Reading a nanobody interface with a WGR domain protein

The starting design is a 125-residue nanobody modelled against a WGR domain-containing protein, or possibly a single domain of it. Its CDR3 loop lies across the target's strands and reaches a helix, while CDR1, CDR2 and the framework meet the strands and an adjoining loop.

Target sequence: MQLRSDMKAIHQQYTYRPLRWRWAVYHETMYRQGDSYPPKLSTIGTKVCEYQTREEARREVYRLNGWTYREKKV

Starting nanobody: QVQLVESGGGSVQAGGSLRLSCAASGSTSNILLMGWFRQAPGKEREGVAALLKSDGETYYADSVKGRFTVSLDNAKNTVYLQMNSLKPEDTALYYCAALTLNSDPFIGIGERYYWGQGTQVTVSA

The predicted pose of the binder on its target:
């Protein structure tokens, strides 16, 4: 989805997902389009970094979002 | 999970006014947007008005602009719809809705709507 001039960012957060053989962290921004109701919602993501394991990526996402992370490793 | 309870519906003659209320309870900190939809018999449900909690931005259907006003009491987690200059075509079942965001960061931002049971508004000529 390309950013249009009638879009306003209404929420941002970091997310994680599998990417080939690694795990990627994305910064995602949710936009509302136009001035009508219900507004059309769209999300644009930018990759921030990659990690070898799911839990490494998840830990980083919690840290970046400022959320309390429950450790499952050393 | 969010529970929504509407009130304030009723019958009124054309040109009159009504004020709807919708109280939200439960996990209300994840609510991004609160608002109102309506559905008249034989018609599709349509958006009426909404308010973005983060900055108070409001949205209106063209058919209600200038007549209806949405507002929020953050302390009570209650959204209001002030309906003025009512017309017979405003007759419908009015639903409160809340758009929430999932706190699970796996594979994107999760968004979900919660709905109230609806409150009937009837405008006679």
């Amino acid at each position: 989805m390309q950013l249009r001039s009638d879009m306003k960012a209404i929420h941002q957060q970091y997310t994680y997902r599998p990417l080939r053989w690694r795990w990627a962290v994305y910064h995602e921004t949710m936009y509302r389009q136009g001035d009508s109701y219900p507004p059309k919602l769209s999300t644009i993501g930018t990759k921030v970094c990659e990690y070898q394991t799911r839990e490494e990526a998840r830990r980083e996402v919690y840290r970046l979002n400022g959320w309390t992370y429950r450790e499952k490793k050393v | 999970q969010v529970q929504l309870v509407e009130s304030g519906g009723g019958s009124v003659q054309a040109g009159g006014s009504l004020r709807l209320s919708c109280a939200a309870s439960g996990s209300t900190s994840n609510i991004l947007l609160m608002g109102w939809f309506r559905q008249a018999p034989g018609k599709e449900r349509e958006g009426v008005a909404a308010l973005l909690k983060s900055d108070g931005e409001t949205y209106y259907a063209d058919s209600v602009k200038g007549r209806f006003t949405v507002s929020l009491d953050n302390a009570k987690n209650t959204v209001y719809l002030q309906m003025n200059s009512l017309k017979p075509e405003d007759t419908a079942l009015y639903y409160c809705a809340a758009l929430t965001l999932n706190s699970d960061p796996f594979i994107g931002i999760g968004e979900r709507y919660y709905w109230g049971q609806g409150t009937q508004v009837t405008v006679s000529a």

In CDR3, binder P105 and I107 form backbone-to-backbone hydrogen bonds with target Y16. In CDR2, binder D55 and E57 make salt bridges with target K8, and framework F37 rests against target Y37 and P38. Numbering runs sequentially along each chain, without an antibody scheme.

All structures and binding outcomes here are computed predictions, and none has been measured. Each variant is built from, and compared with, the best design so far, called the working design.

Problem: Binder F106, in CDR3, lies against target Y16 and W23. Is F106->D predicted to be beneficial, detrimental or neutral?

Solution: Detrimental, and it is dropped. The variant has no reliable pose, so its contacts are unknown. A carboxylate probably suits this aromatic patch poorly, since shielding a charge from water is costly.

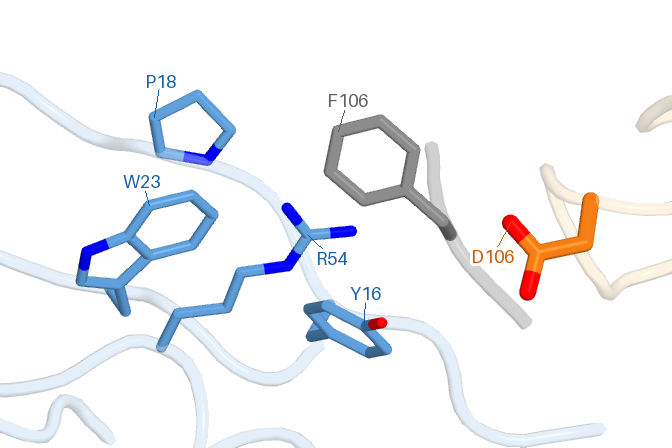
F106->D laid onto the working design's pose near target Y16 and W23, with the old side chain gray, the new one orange and target residues blue. These views use one predicted model apiece and draw its polar contacts as dashes; a bond that most other predictions lack is treated as absent in the text.

Problem: Binder G35, in CDR1, only grazes target Y37. Is G35->L good or bad for predicted binding?

Solution: Neither, so glycine stays. Leucine packs against target Y37, which gains hydrogen bonds from the backbones of binder W36 and A49. However, binder F37 loses target Y37 and P38, so the changes may cancel.

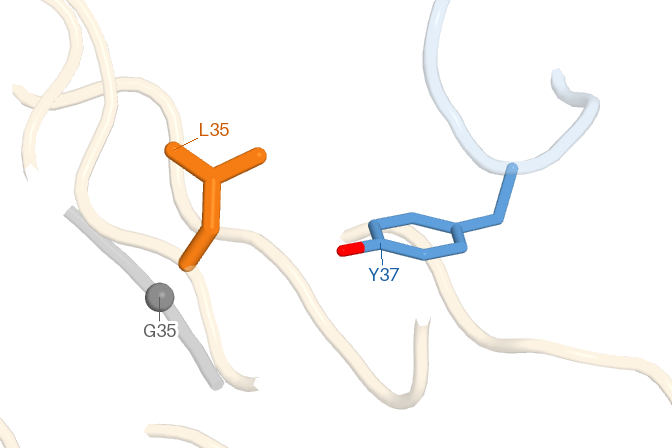
G35->L beside target Y37.

Problem: Binder L101, in CDR3, touches target H11 and M30. Give a verdict on L101->V: tighter, looser or the same predicted binding?

Solution: Tighter, and V101 joins the working design. Valine keeps target H11 but lets go of M30, while binder L32 gains contact with that histidine. The shorter side chain may let its neighbors settle closer to the strands.

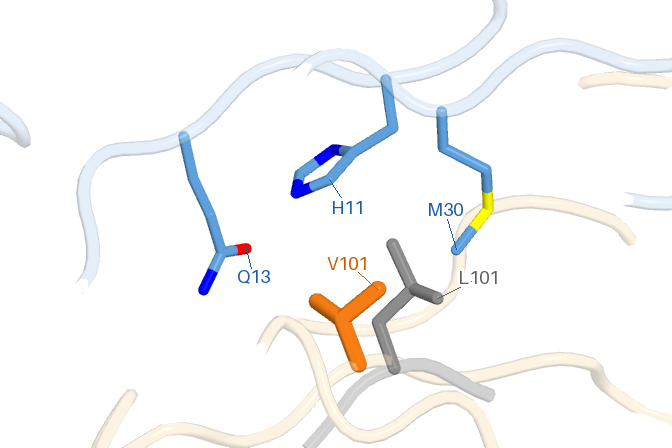
L101->V with target H11, Q13 and M30.

Problem: Binder I109, in CDR3, covers target H11, E28 and M30. Say I109->L goes in: gain, loss or no real change in modelled binding?

Solution: No real change, and isoleucine stays. Leucine adds target Q13 and T43, and binder L32 reaches target M30, while binder E57 stops packing against target K8. Touching more residues need not improve a design.

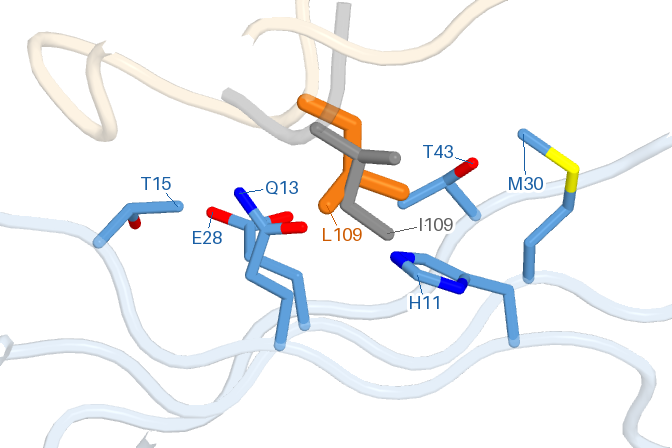
I109->L among target H11, Q13, E28, M30 and T43.

Problem: Binder G35 still sits at the edge of target Y37. Would G35->P be a predicted step backward?

Solution: Yes, modelled binding worsens, and the edit is dropped. Proline hardly reaches target Y37, binder F37 loses that tyrosine, and binder Y59 loses target D35. Proline's constrained backbone may disturb the surface facing this target loop.

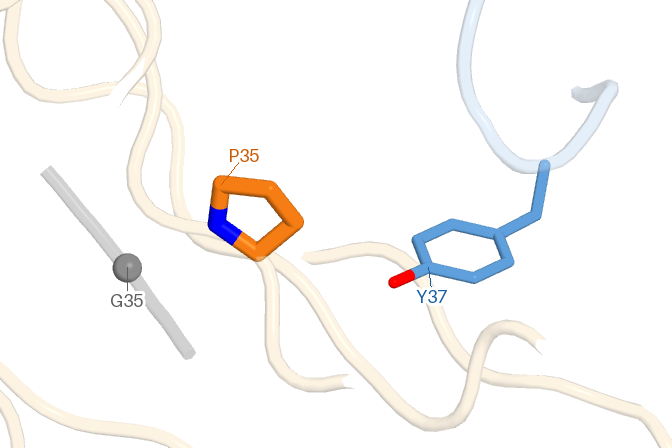
G35->P beside target Y37.

Problem: Binder L32 in CDR1 touches target H11. In CDR3, S103 grazes target W67, while P105 bonds to the backbone of target Y16 and nestles against V61, Y62 and W67. Choose a predicted label for L32->A, S103->G and P105->F together: beneficial, detrimental or neutral.

Solution: Strongly detrimental, and none is kept. No dependable pose emerges. Replacing a compact proline with a bulky ring while adding a flexible glycine could disrupt CDR3, but no single edit can be blamed.

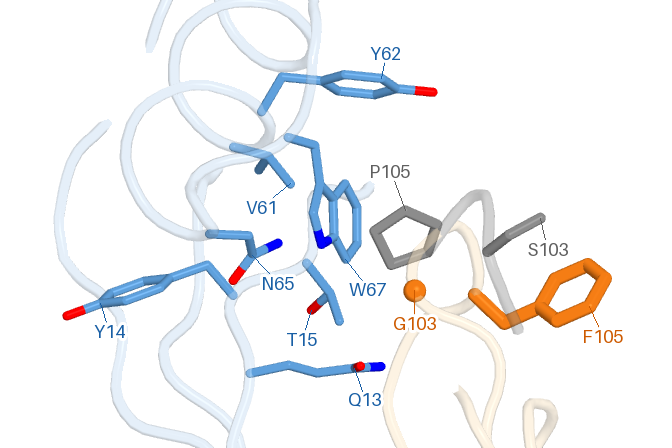
P105->F and S103->G near target V61, Y62 and W67.

Problem: Binder L33, in CDR1, lightly brushes target Y37 and P39. Good or bad for predicted binding: L33->E?

Solution: Good, by a wide margin, and E33 is carried forward. It forms a salt bridge with target R32, which gives up its bridge to binder E57 and hydrogen bond to binder Y59. Binder L52 replaces E57 in packing against target K8, and binder L99 meets target L41. An underused hydrophobic position seems to have become a better placed partner for the arginine.

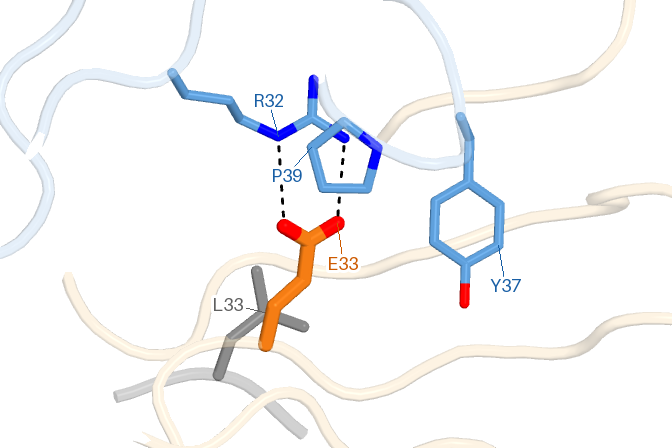
L33->E with target R32, Y37 and P39.

Problem: Binder V101 now touches target H11 and M30. Binder I107 makes backbone hydrogen bonds to target Y16 and R17, and binder I109 makes one to target E28 while covering H11, Q13, E28 and M30. With V101->L, I107->L and I109->L, is predicted binding tighter, looser or the same?

Solution: Much looser, so all are discarded. Packing persists and extends to target T15, R17 and Y62, but the hydrogen bonds to target R17 and E28 disappear. Valine and isoleucine branch next to the backbone and favor extended shapes, so losing three such residues may change how CDR3 lies.

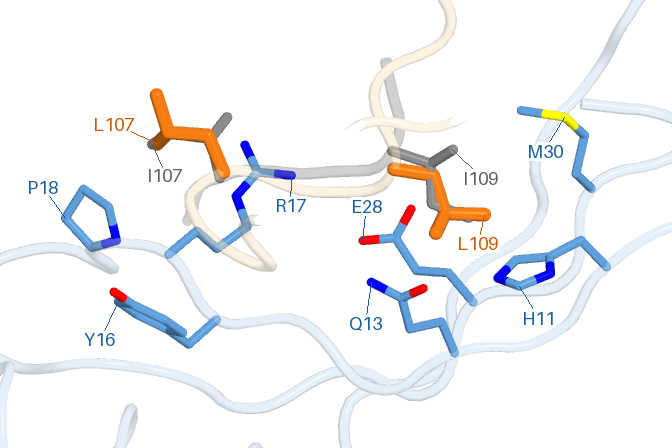
I107->L and I109->L near target H11, Y16, R17, E28 and M30.

Problem: At the ends of CDR3, binder A97 skims target Y37, and binder Y113 skims target Y37, P38 and P39. Suppose A97->P and Y113->R go in: a predicted gain, loss or no real change?

Solution: A large loss, and neither is kept. Both new residues remain marginal contacts, yet binder I107 loses its backbone bond with target Y16, and binder E111 leaves target M30. Changes at the loop's base may travel along it.

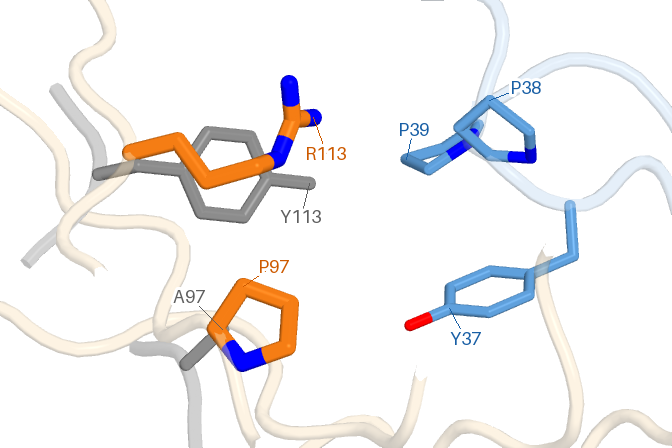
A97->P and Y113->R beside target Y37, P38 and P39.

Problem: In CDR3, binder S103 grazes target Q13 and W67, binder F106 contacts target Y16, P18 and W23, and binder E111 lies on target M30 and L41. Would S103->D, F106->A and E111->F set predicted binding back?

Solution: No, more like standing still, and the working design stays. Aspartate gains a backbone hydrogen bond to target Q13, alanine retains only target Y16, and phenylalanine keeps target M30 and L41. Binder I107 again loses its bond with target Y16, so that loss is not always costly. Gains may offset losses here.

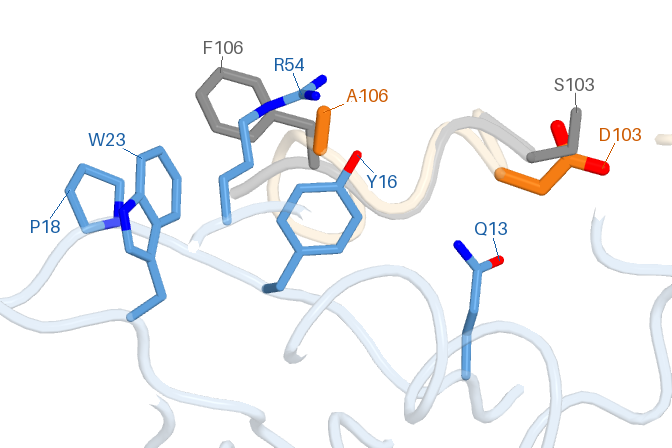
F106->A and S103->D near target Q13, Y16, P18 and W23.

Problem: Binder S54, in CDR2, has no steady contact, and G108, in CDR3, just reaches target T15 and E28. Are S54->I and G108->N together expected to be beneficial, detrimental or neutral?

Solution: Beneficial, and both are adopted. Isoleucine meets target I10, asparagine remains a faint contact, and binder P105 picks up target Y62. The added hydrophobic packing is a plausible cause, though neither edit is tested alone.

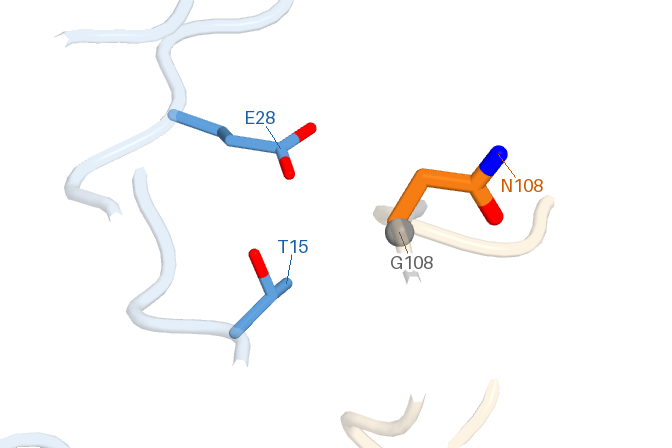
G108->N beside target T15 and E28.

Problem: Binder E33 holds its salt bridge with target R32. Is E33->L good or bad for modelled binding?

Solution: Very bad, so glutamate stays. Leucine rests against target Y37, but the bridge is gone, as is the backbone bond from binder I109 to target E28. The swap has now been made in both directions, supporting the inference that charge pairing matters here.

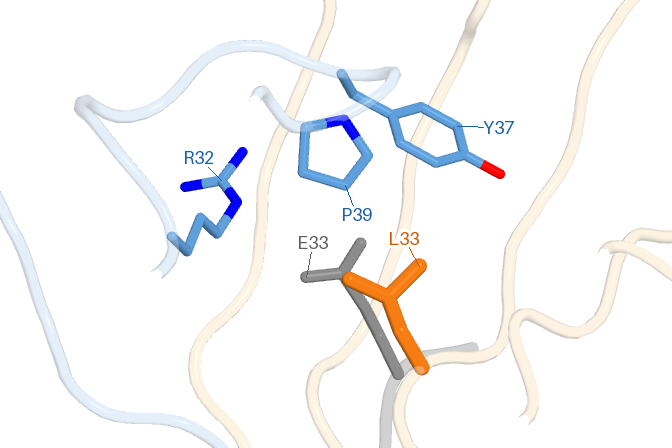
E33->L with target R32, Y37 and P39.

Problem: In CDR3, binder L99 touches target L41, and binder N108 brushes target T15 and E28. Binder P105 bonds with target Y16 and fits against it, V61, Y62 and W67. What is the predicted verdict on L99->F, P105->Q and N108->Y: tighter, looser or the same?

Solution: Far looser, and all are dropped. The variant cannot be placed with confidence. Both variants that replace binder P105 end this way, which suggests the proline matters, although each carries other edits.

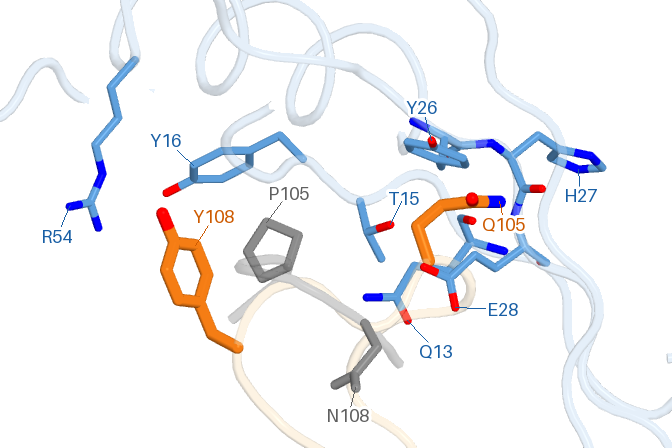
P105->Q and N108->Y laid onto the working design's pose near target T15, Y16 and E28.

Problem: In CDR3, binder S103 grazes target W67, binder G110 has no steady partner, and binder E111 lies on target M30 and L41. Say S103->T, G110->K and E111->I go in: gain, loss or no real change in computed binding?

Solution: Gain, and all three enter the working design. Threonine packs against target W67 and makes a backbone hydrogen bond to target Q13. Lysine finds no lasting partner, and isoleucine keeps only target M30. Threonine's extra methyl or the removal of a charge beside methionine could help, but their effects cannot be separated.

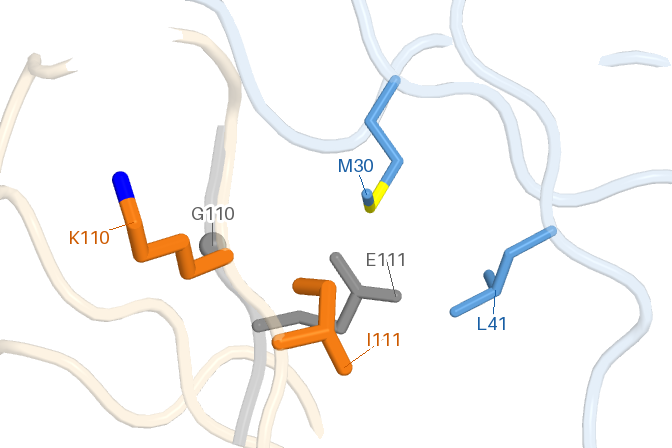
E111->I and G110->K near target M30 and L41.

Problem: Binder G35 skims target Y37, and binder I54 now only brushes target I10. Would G35->Q with I54->K be a step backward in the predictions?

Solution: Yes, expected binding worsens, and neither is kept. Glutamine grazes target Y37 and P39, and lysine hydrogen bonds to the backbone of target A9. Binder W36 and A49 gain backbone bonds to target Y37, and binder E57 packs against target K8. These added contacts do not explain the decline.

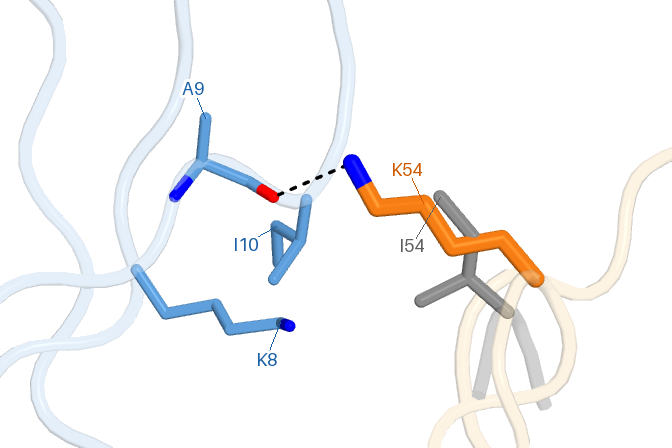
I54->K beside target K8, A9 and I10.

Problem: Binder N108 makes only glancing contact with target T15 and E28. Label the predicted effect of N108->R: beneficial, detrimental or neutral.

Solution: Neutral, so asparagine stays. Arginine is just as loosely engaged and forms no salt bridge with target E28. A nearby opposite charge apparently offers little without suitable geometry.

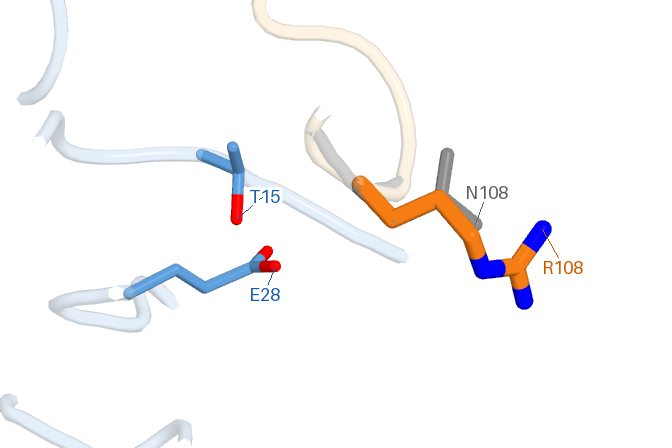
N108->R beside target T15 and E28.

Problem: Binder D55, in CDR2, forms a salt bridge with target K8. Binder I109 covers target H11, Q13, E28 and M30, with a backbone bond to that glutamate. Good or bad for predicted binding: D55->I with I109->L?

Solution: Bad, and both are dropped. Binder L109 preserves those contacts, while binder I55 touches target K8 without pairing its charge. Since I109->L alone is neutral in an earlier design, the lost salt bridge is the likelier cause.

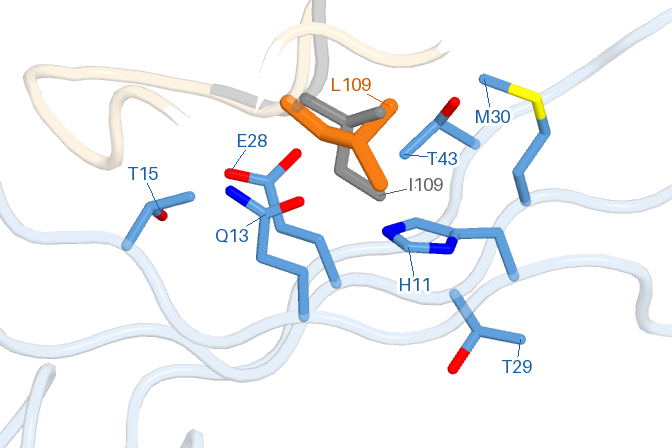
I109->L among target H11, Q13, E28 and M30.

The best design overall carries L33->E, S54->I, L101->V, S103->T, G108->N, G110->K and E111->I. It is predicted to bind far better than the start, with a confidently modelled interface.

Final nanobody: QVQLVESGGGSVQAGGSLRLSCAASGSTSNILEMGWFRQAPGKEREGVAALLKIDGETYYADSVKGRFTVSLDNAKNTVYLQMNSLKPEDTALYYCAALTVNTDPFINIKIRYYWGQGTQVTVSA

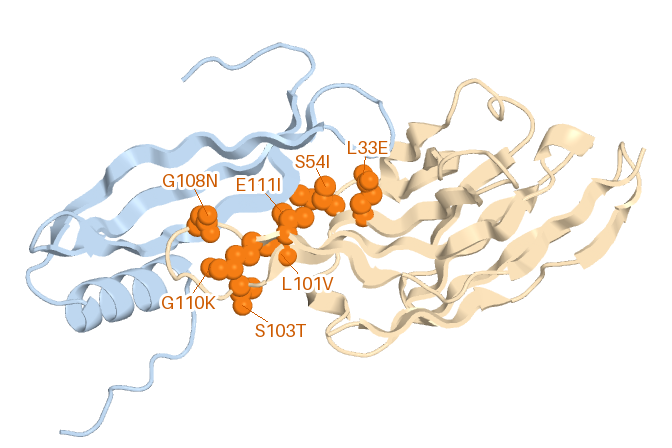
The final complex, with the target pale blue, the binder pale orange and side chains that differ from the start as orange spheres.

Against this target, the predictions favor acidic partners for two basic residues: binder E33 for target R32, the best supported preference, and binder D55 and E57 for target K8. Across the strands they favor compact hydrophobic side chains, with binder V101, I109 and I111 covering the patch around target H11 and M30, and binder L32 and L52 meeting target I10. Binder P105 and I107 hold the backbone of target Y16, binder T103 and P105 rest on target W67, and binder F106 and F37 meet target W23 and Y37 respectively.

The predictions disfavor aspartate at binder position 106, proline at 35 and leucine at 33. Less certainly, because the edits come in groups, they also argue against replacing binder P105 or D55, altering both ends of CDR3, or exchanging several of that loop's valine and isoleucine residues for leucine at once.